Mutants of a nanobody against phosphoribosyl-AMP cyclohydrolase

The target is phosphoribosyl-AMP cyclohydrolase: MSEITSELIEAAQQAWGNGIVRIAAAHTAGENYEQVAHDHVTTLYAYGLTPVLFKPTLAAEVQFRSTFDEALSYFVATNNACPEDKGFAIKGWTAVRFENVDILTEGTVGMAMGNYFFTTPEGDEVKVEYSFGYLLDDEGNVRINLHHSSMPYAP

The starting nanobody, numbered sequentially rather than by an antibody scheme, is: QLQLVESGGGLVQAGGSLRLSCTASGSAKVMGWFRQGPGKEREFVALIFIDVGTEYYVDSVKGRFTISRDNAKNTLYLQMNSLKSEDTAVYYCAAKTTLKTPEFDYWGKGTRVTVSS

This is the structural model for those sequences.
């Protein structure tokens, strides 16, 4: 039986960040960015395999995105599943980098907490906090089963 | 008003290389290349985010084409290597001055590339 490792989690984080940039670039290019986002969620999240606990930063009314369509709506706002959405992934992000506080693993599950930094087209970074939960699927791929994201506290 | 002028098109044998240039009269947030082959709709080729240098390519040209720029000359380049007959097209330089809409808002007149077998 395979075990999840910090290296596998870091690779999943890199894939997640690259996916956000690819969705944004596809949108900028006039390509089928909804399909890119569909593949991103399908590949990296555990929707359809296990429950996924997802509270993204910009979700105010439908805070918890319990379904694939609600998560897709958050990223690209193309399916009207959550009318509040404006498409987090279509804001022109050009890079995402992760800074883990720590990564914890036990058997086939893991979790990570830290900051990720989203780079705007102008080169500014937006600092955001994350908590991720991970599991290995039957094919040995790392899937997200928990994702909570928020802005740092601002008094 | 941004003006874009392409140059560098021509006839080249399959497997060969060609470098396209596009001189811009001003600043943009994104610049890119599109192409239109015979009887086809215009399609995306490559783009670059000017301020950060991030590049994006259509899959069919990844590893063969490289987009780049010279900020001092306000010039965008497309280095095209390992050319195939399918790359035959009129190549257009395009620019976005805003990211609020998906459309490129300024276009050059195009430069023709013909790849002979």
């Amino acid at each position: 039986m395979s075990e999840i490792t910090s290296e596998l989690i870091e690779a999943a984080q890199q894939a997640w960040g690259n996916g956000i940039v690819r969705i944004a670039a596809a949108h900028t290019a006039g390509e089928n960015y909804e399909q890119v986002a569909h593949d991103h969620v399908t590949t990296l999240y555990a929707y359809g395999l296990t429950p996924v606990l997802f509270k993204p930063t910009l979700a105010a009314e439908v805070q918890f995105r319990s379904t694939f369509d609600e998560a897709l709506s958050y990223f690209v706002a193309t399916n009207n599943a959550c009318p509040e959405d404006k498409g987090f992934a279509i804001k022109g992000w050009t890079a995402v980098r992760f800074e883990n506080v720590d990564i914890l693993t036990e058997g086939t599950v893991g979790m990570a907490m830290g900051n990720y930094f989203f780079t705007t087209p102008e080169g500014d970074e937006v600092k955001v906090e994350y908590s991720f939960g991970y599991l290995l699927d039957d094919e040995g791929n790392v899937r997200i089963n928990l994702h909570h994201s928020s802005m740092p506290y601002a008094p | 008003q941004l003006q874009l002028v392409e140059s560098g098109g021509g006839l080249v044998q399959a497997g060969g290389s060609l470098r396209l240039s596009c001189t811009a009269s001003g600043s943009a947030k994104v610049m890119g290349w599109f192409r239109q082959g015979p009887g086809k709709e215009r399609e995306f080729v490559a783009l670059i985010f000017i301020d950060v240098g991030t590049e994006y390519y259509v899959d069919s040209v990844k590893g063969r084409f490289t987009i780049s720029r010279d900020n001092a000359k306000n010039t965008l380049y497309l280095q095209m290597n390992s050319l195939k007959s399918e790359d035959t097209a009129v190549y257009y330089c395009a620019a976005k001055t805003t990211l609020k809409t998906p459309e490129f808002d300024y276009w050059g007149k195009g430069t023709r590339v013909t790849v002979s077998s």

All structures and binding outcomes here are computed predictions, not measurements.

True or false: V52S+Y56I would cost the starting binder some of its binding to the target.

Prediction: True, binding is lost. The binder's Val52, in CDR2, rests against target Thr94 on a strand, while its Tyr56 covers Ala25, Ala26 and Ala29 on a target helix. The mutant cannot be placed reliably on the target, and neither mutation can be blamed alone. The starting design remains the incumbent, the best so far.

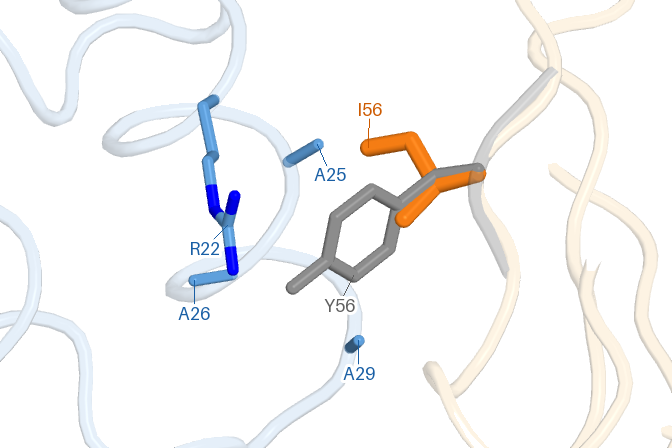
Y56I near target Arg22, Ala25, Ala26 and Ala29, with the old side chain gray, the new one orange and the target's residues blue. The close-ups each come from a single predicted structure, whose polar contacts are dashed; the text counts only contacts that most of the models share.

Relative to the incumbent, would Y56L be expected to raise or lower binding?

Prediction: Lower it, most likely. With leucine, no dependable binding geometry emerges. The target's small alanines probably form a shallow surface that a flat tyrosine ring covers better than a shorter, branched side chain.

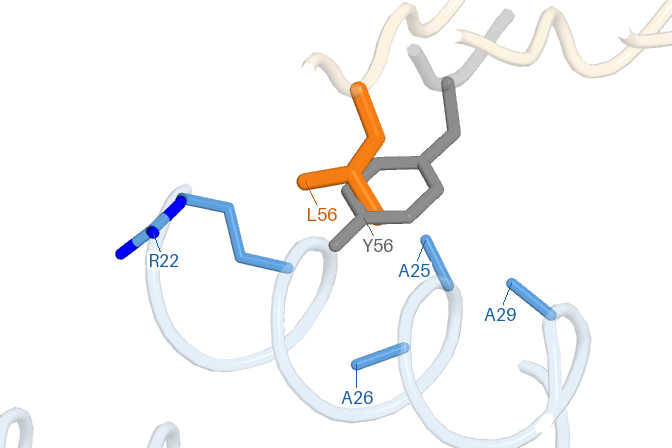
Y56L beside target Arg22, Ala25, Ala26 and Ala29.

Does L47V improve complementarity at the interface?

Prediction: No, binding worsens. Leu47, in the binder's framework, lies against Thr28 and Ala29 of the target helix, and the mutant's placement is uncertain. Valine is also hydrophobic but is a carbon shorter, so it may fail to reach.

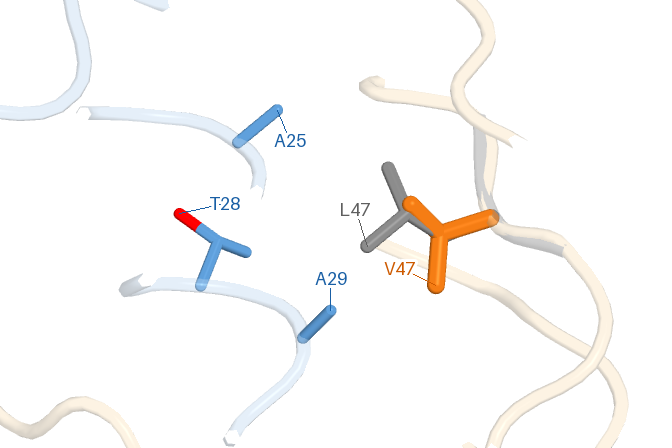
L47V with target Ala25, Thr28 and Ala29.

Is binding to the target lower or higher after L99T?

Prediction: Neither; it is essentially the same. Leucine and threonine both touch target Pro121 from this CDR3 position, which suggests that the contact does not need a large hydrophobic group. The incumbent keeps Leu99.

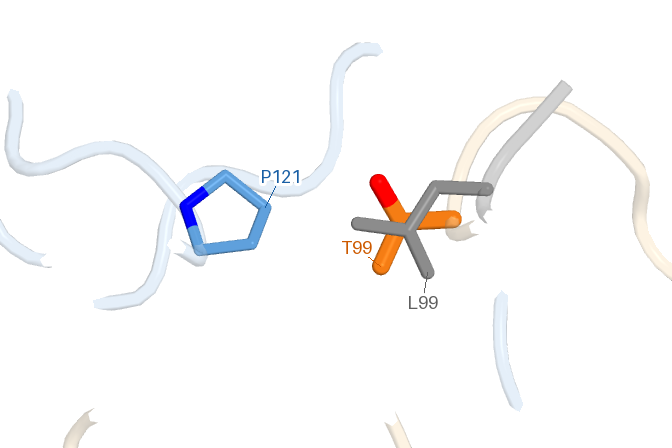
L99T next to target Pro121.

If we swap in the F49Y mutant, does the binder hold onto the target any differently?

Prediction: Yes, it holds on better. At the start of CDR2, the binder's Phe49 contacts target Thr28, Thr94 and Pro121. Tyrosine stays against the threonines, gives up the proline in this model and adds a hydrogen bond to Thr28. A hydroxyl plausibly suits these partly polar neighbours, though one comparison cannot establish the bond's worth. This mutant becomes the incumbent.

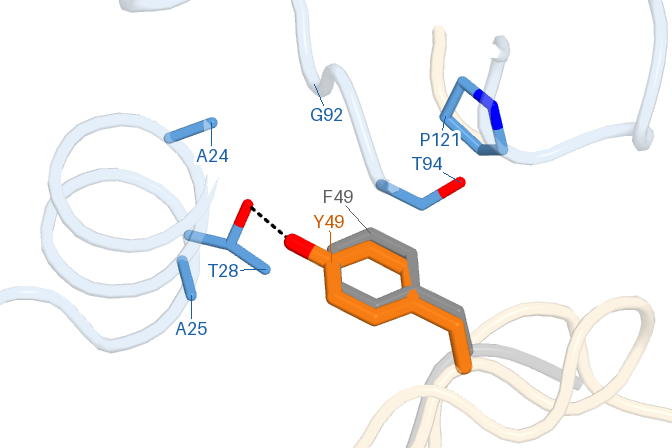
F49Y among target Ala25, Thr28, Thr94 and Pro121.

Would the K96N mutant be preferred over the incumbent for engaging the target?

Prediction: No, the incumbent binds far better. Lys96, at the base of the binder's CDR3, leans on target Thr28, and with asparagine the complex is poorly defined. Lysine's long hydrocarbon stem may supply packing that a short, polar amide cannot.

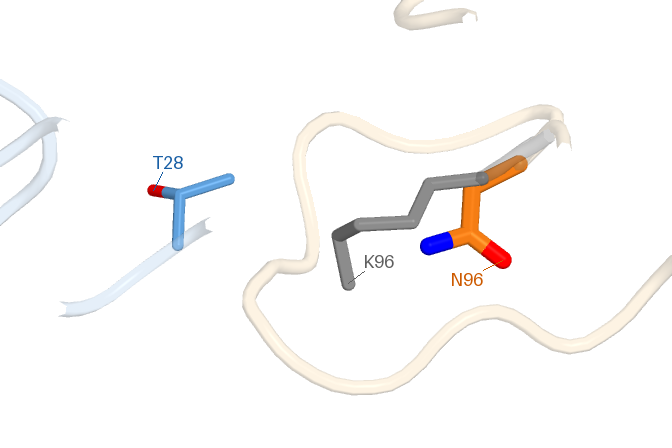
K96N beside target Thr28.

True or false: D51K+E55T would cost the binder some of its binding.

Prediction: False; it gains a great deal. In CDR2, the binder's Asp51 only grazes target Pro121 and Glu122, whereas Lys51 settles against Glu122. The binder's Lys29 also gains a salt bridge to that glutamate. Position 55 makes no lasting target contact before or after. Removing negative charge near Glu122 is a likely benefit, but the mutations are not tested separately. Both are carried forward.

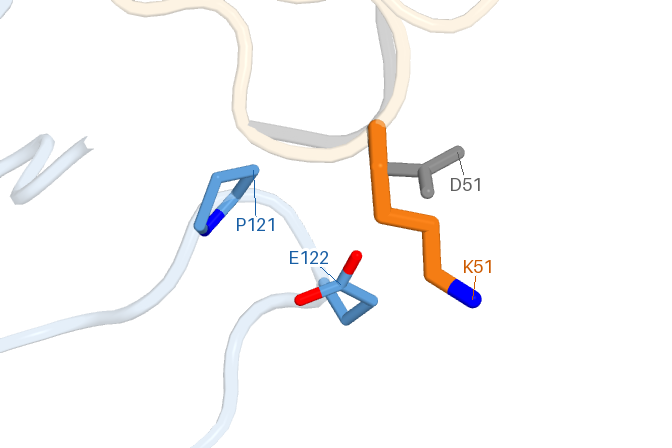
D51K with target Pro121 and Glu122.

Compared with the new incumbent, would L47Y+V52S be expected to raise or lower binding?

Prediction: Lower it sharply, most likely. The binder's Leu47 meets target Thr28 and Ala29, and its Val52 meets Thr94, but the mutant finds no convincing fit. Tyrosine may crowd the helix, serine may offer the strand too little nonpolar surface, or both.

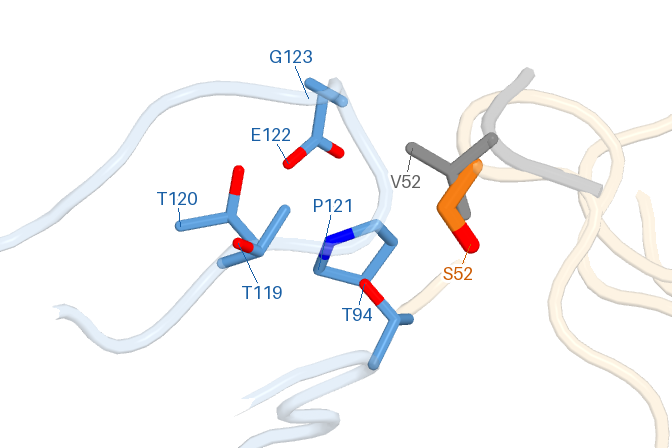
V52S near target Thr94 and the stretch from Thr119 to Gly123.

Does V52T make the interface more complementary?

Prediction: No, binding worsens. Threonine touches target Thr94 just as valine does, so the contacts do not explain the loss. One possibility is that trading a methyl for a hydroxyl partly buries a polar group without a good partner.

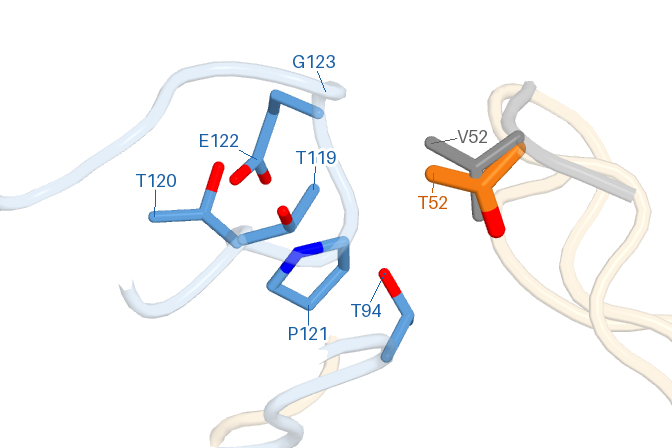
V52T with target Thr94, Thr119 and Pro121.

Is binding lower or higher after Y56W+F104N?

Prediction: Much lower. The binder's Tyr56 spans target Ala25, Ala26 and Ala29, while tryptophan sits against Arg22 and Ala25. In CDR3, Phe104 touches target Ala29, but asparagine has no stable contact. The hydrogen bond from binder Thr54 to the backbone of target Thr94 disappears too, as does the like-charge approach of binder Lys62 to target Arg22. This suggests a shifted interface, for which either mutation could be responsible.

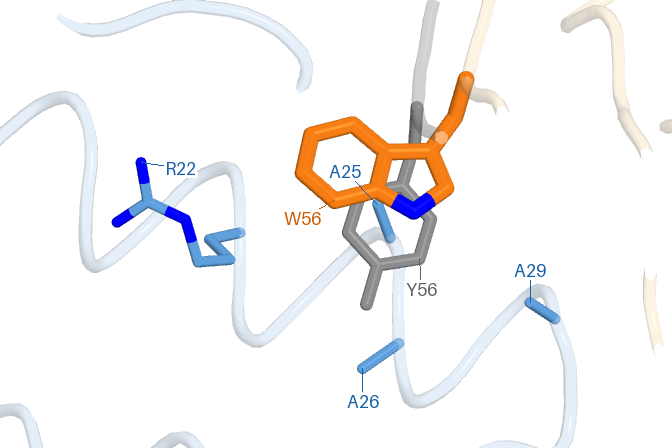
Y56W beside target Arg22, Ala25, Ala26 and Ala29.

If we swap in K29L, does the binder's hold on the target change?

Prediction: Yes, it holds on better. This CDR1 position trades its salt bridge with target Glu122 for packing against Pro121 and Glu122. An exposed salt bridge often contributes little, and covering the nonpolar proline ring may be worth more. This mutant is the new incumbent.

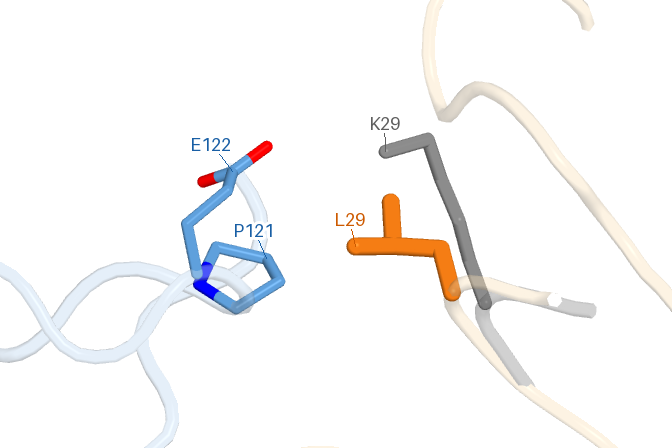
K29L next to target Pro121 and Glu122.

Would the L47S mutant be preferred over the incumbent?

Prediction: No, the incumbent binds far better. Leucine's contact with target Thr28 and Ala29 gives way to a complex that cannot be modelled with confidence. Serine is probably too small and polar for this patch.

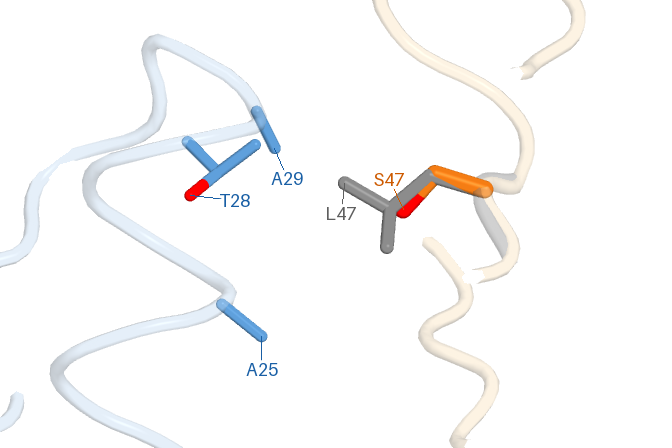
L47S near target Ala25, Thr28 and Ala29.

True or false: Y49F would cost the binder some of its binding.

Prediction: False; binding is retained at about the same level. Phenylalanine loses the hydrogen bond to target Thr28, keeps the packing with Thr28, Thr94 and Pro121, and adds Ala25. The binder's Tyr56 also reaches target Glu31. The added contacts may offset the lost bond, and tyrosine's earlier advantage seems to depend on the surrounding sequence. The incumbent keeps Tyr49.

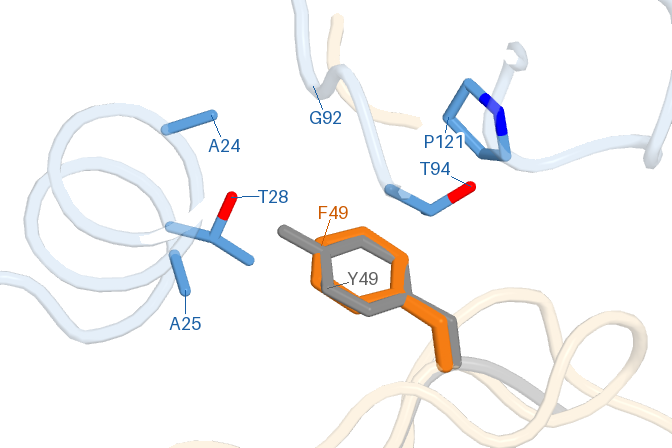
Y49F among target Ala25, Thr28, Thr94 and Pro121.

Relative to the incumbent, would L47A be expected to raise or lower binding?

Prediction: Lower it greatly, most likely. Without leucine against target Thr28 and Ala29, the binder again has no well-defined position. Alanine is nonpolar, so this result, together with those for valine and serine, points to lost reach as the shared problem.

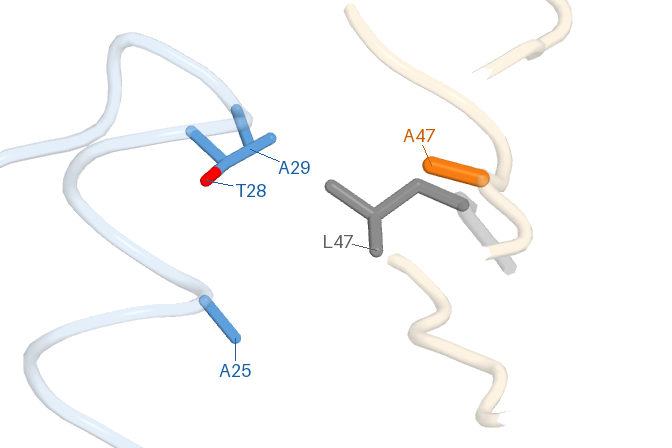
L47A with target Ala25, Thr28 and Ala29.

Does V52Y improve complementarity with the target?

Prediction: No, binding becomes far worse. Tyrosine keeps valine's contact with target Thr94 and adds Ala95, so the contacts alone do not account for the drop. The large ring may fit awkwardly where a compact side chain sits comfortably.

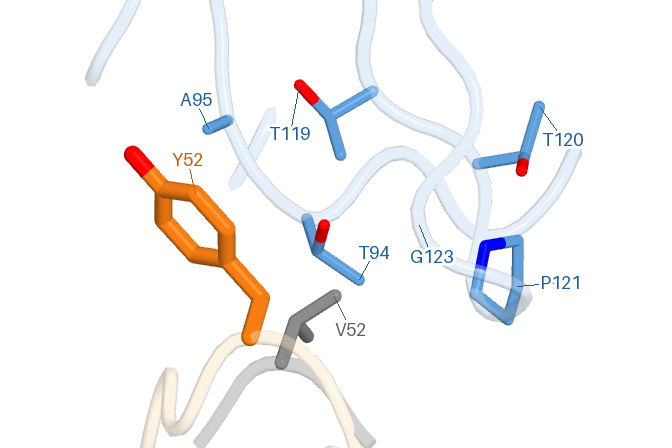
V52Y beside target Thr94, Ala95, Thr119 and Pro121.

Is binding to the target lower or higher after K51Y?

Prediction: Much lower. The binder's Lys51 lies along target Glu122, whereas the mutant yields no trustworthy arrangement. A flexible, positive side chain probably suits this acidic loop better than a bulky, neutral ring.

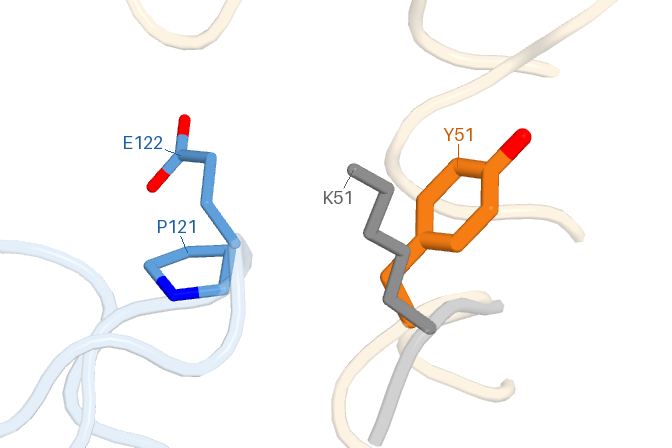
K51Y near target Pro121 and Glu122.

The best design overall carries K29L+F49Y+D51K+E55T and is predicted to bind far better than the start: QLQLVESGGGLVQAGGSLRLSCTASGSALVMGWFRQGPGKEREFVALIYIKVGTTYYVDSVKGRFTISRDNAKNTLYLQMNSLKSEDTAVYYCAAKTTLKTPEFDYWGKGTRVTVSS

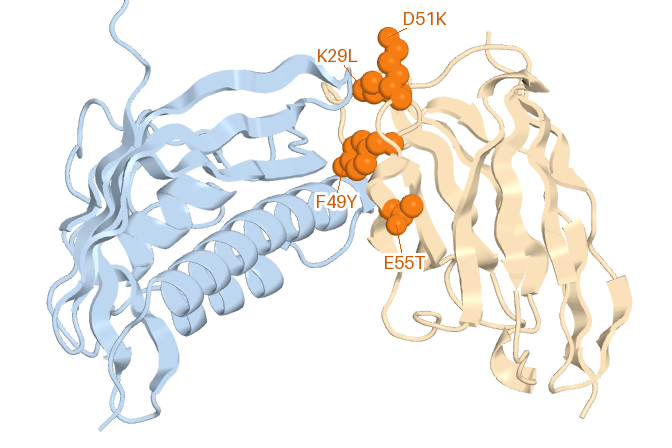
The whole final complex, with the target pale blue, the binder pale orange and the side chains that differ from the start as orange spheres.

The predictions favor a binder that covers the target helix around Thr28 and Ala29 with well-sized side chains: leucine at 47, tyrosine at 56 and lysine at 96. An aromatic ring at binder position 49 links that helix to target Thr94 and Pro121, with tyrosine and phenylalanine about equal in the final setting. The binder's Val30 and Phe44 also touch the helix, though neither is varied.

At target Thr94, the predictions favor a compact, nonpolar valine at binder position 52, alongside the hydrogen bond from binder Thr54. At the target's Pro121 and Glu122 loop, they favor leucine at 29 and lysine at 51, the latter introduced together with Thr55. They argue against shortening the binder's Leu47 or Lys96, replacing Tyr56 with an aliphatic residue, making position 52 polar or bulky, and putting tyrosine, or probably an acid, at 51.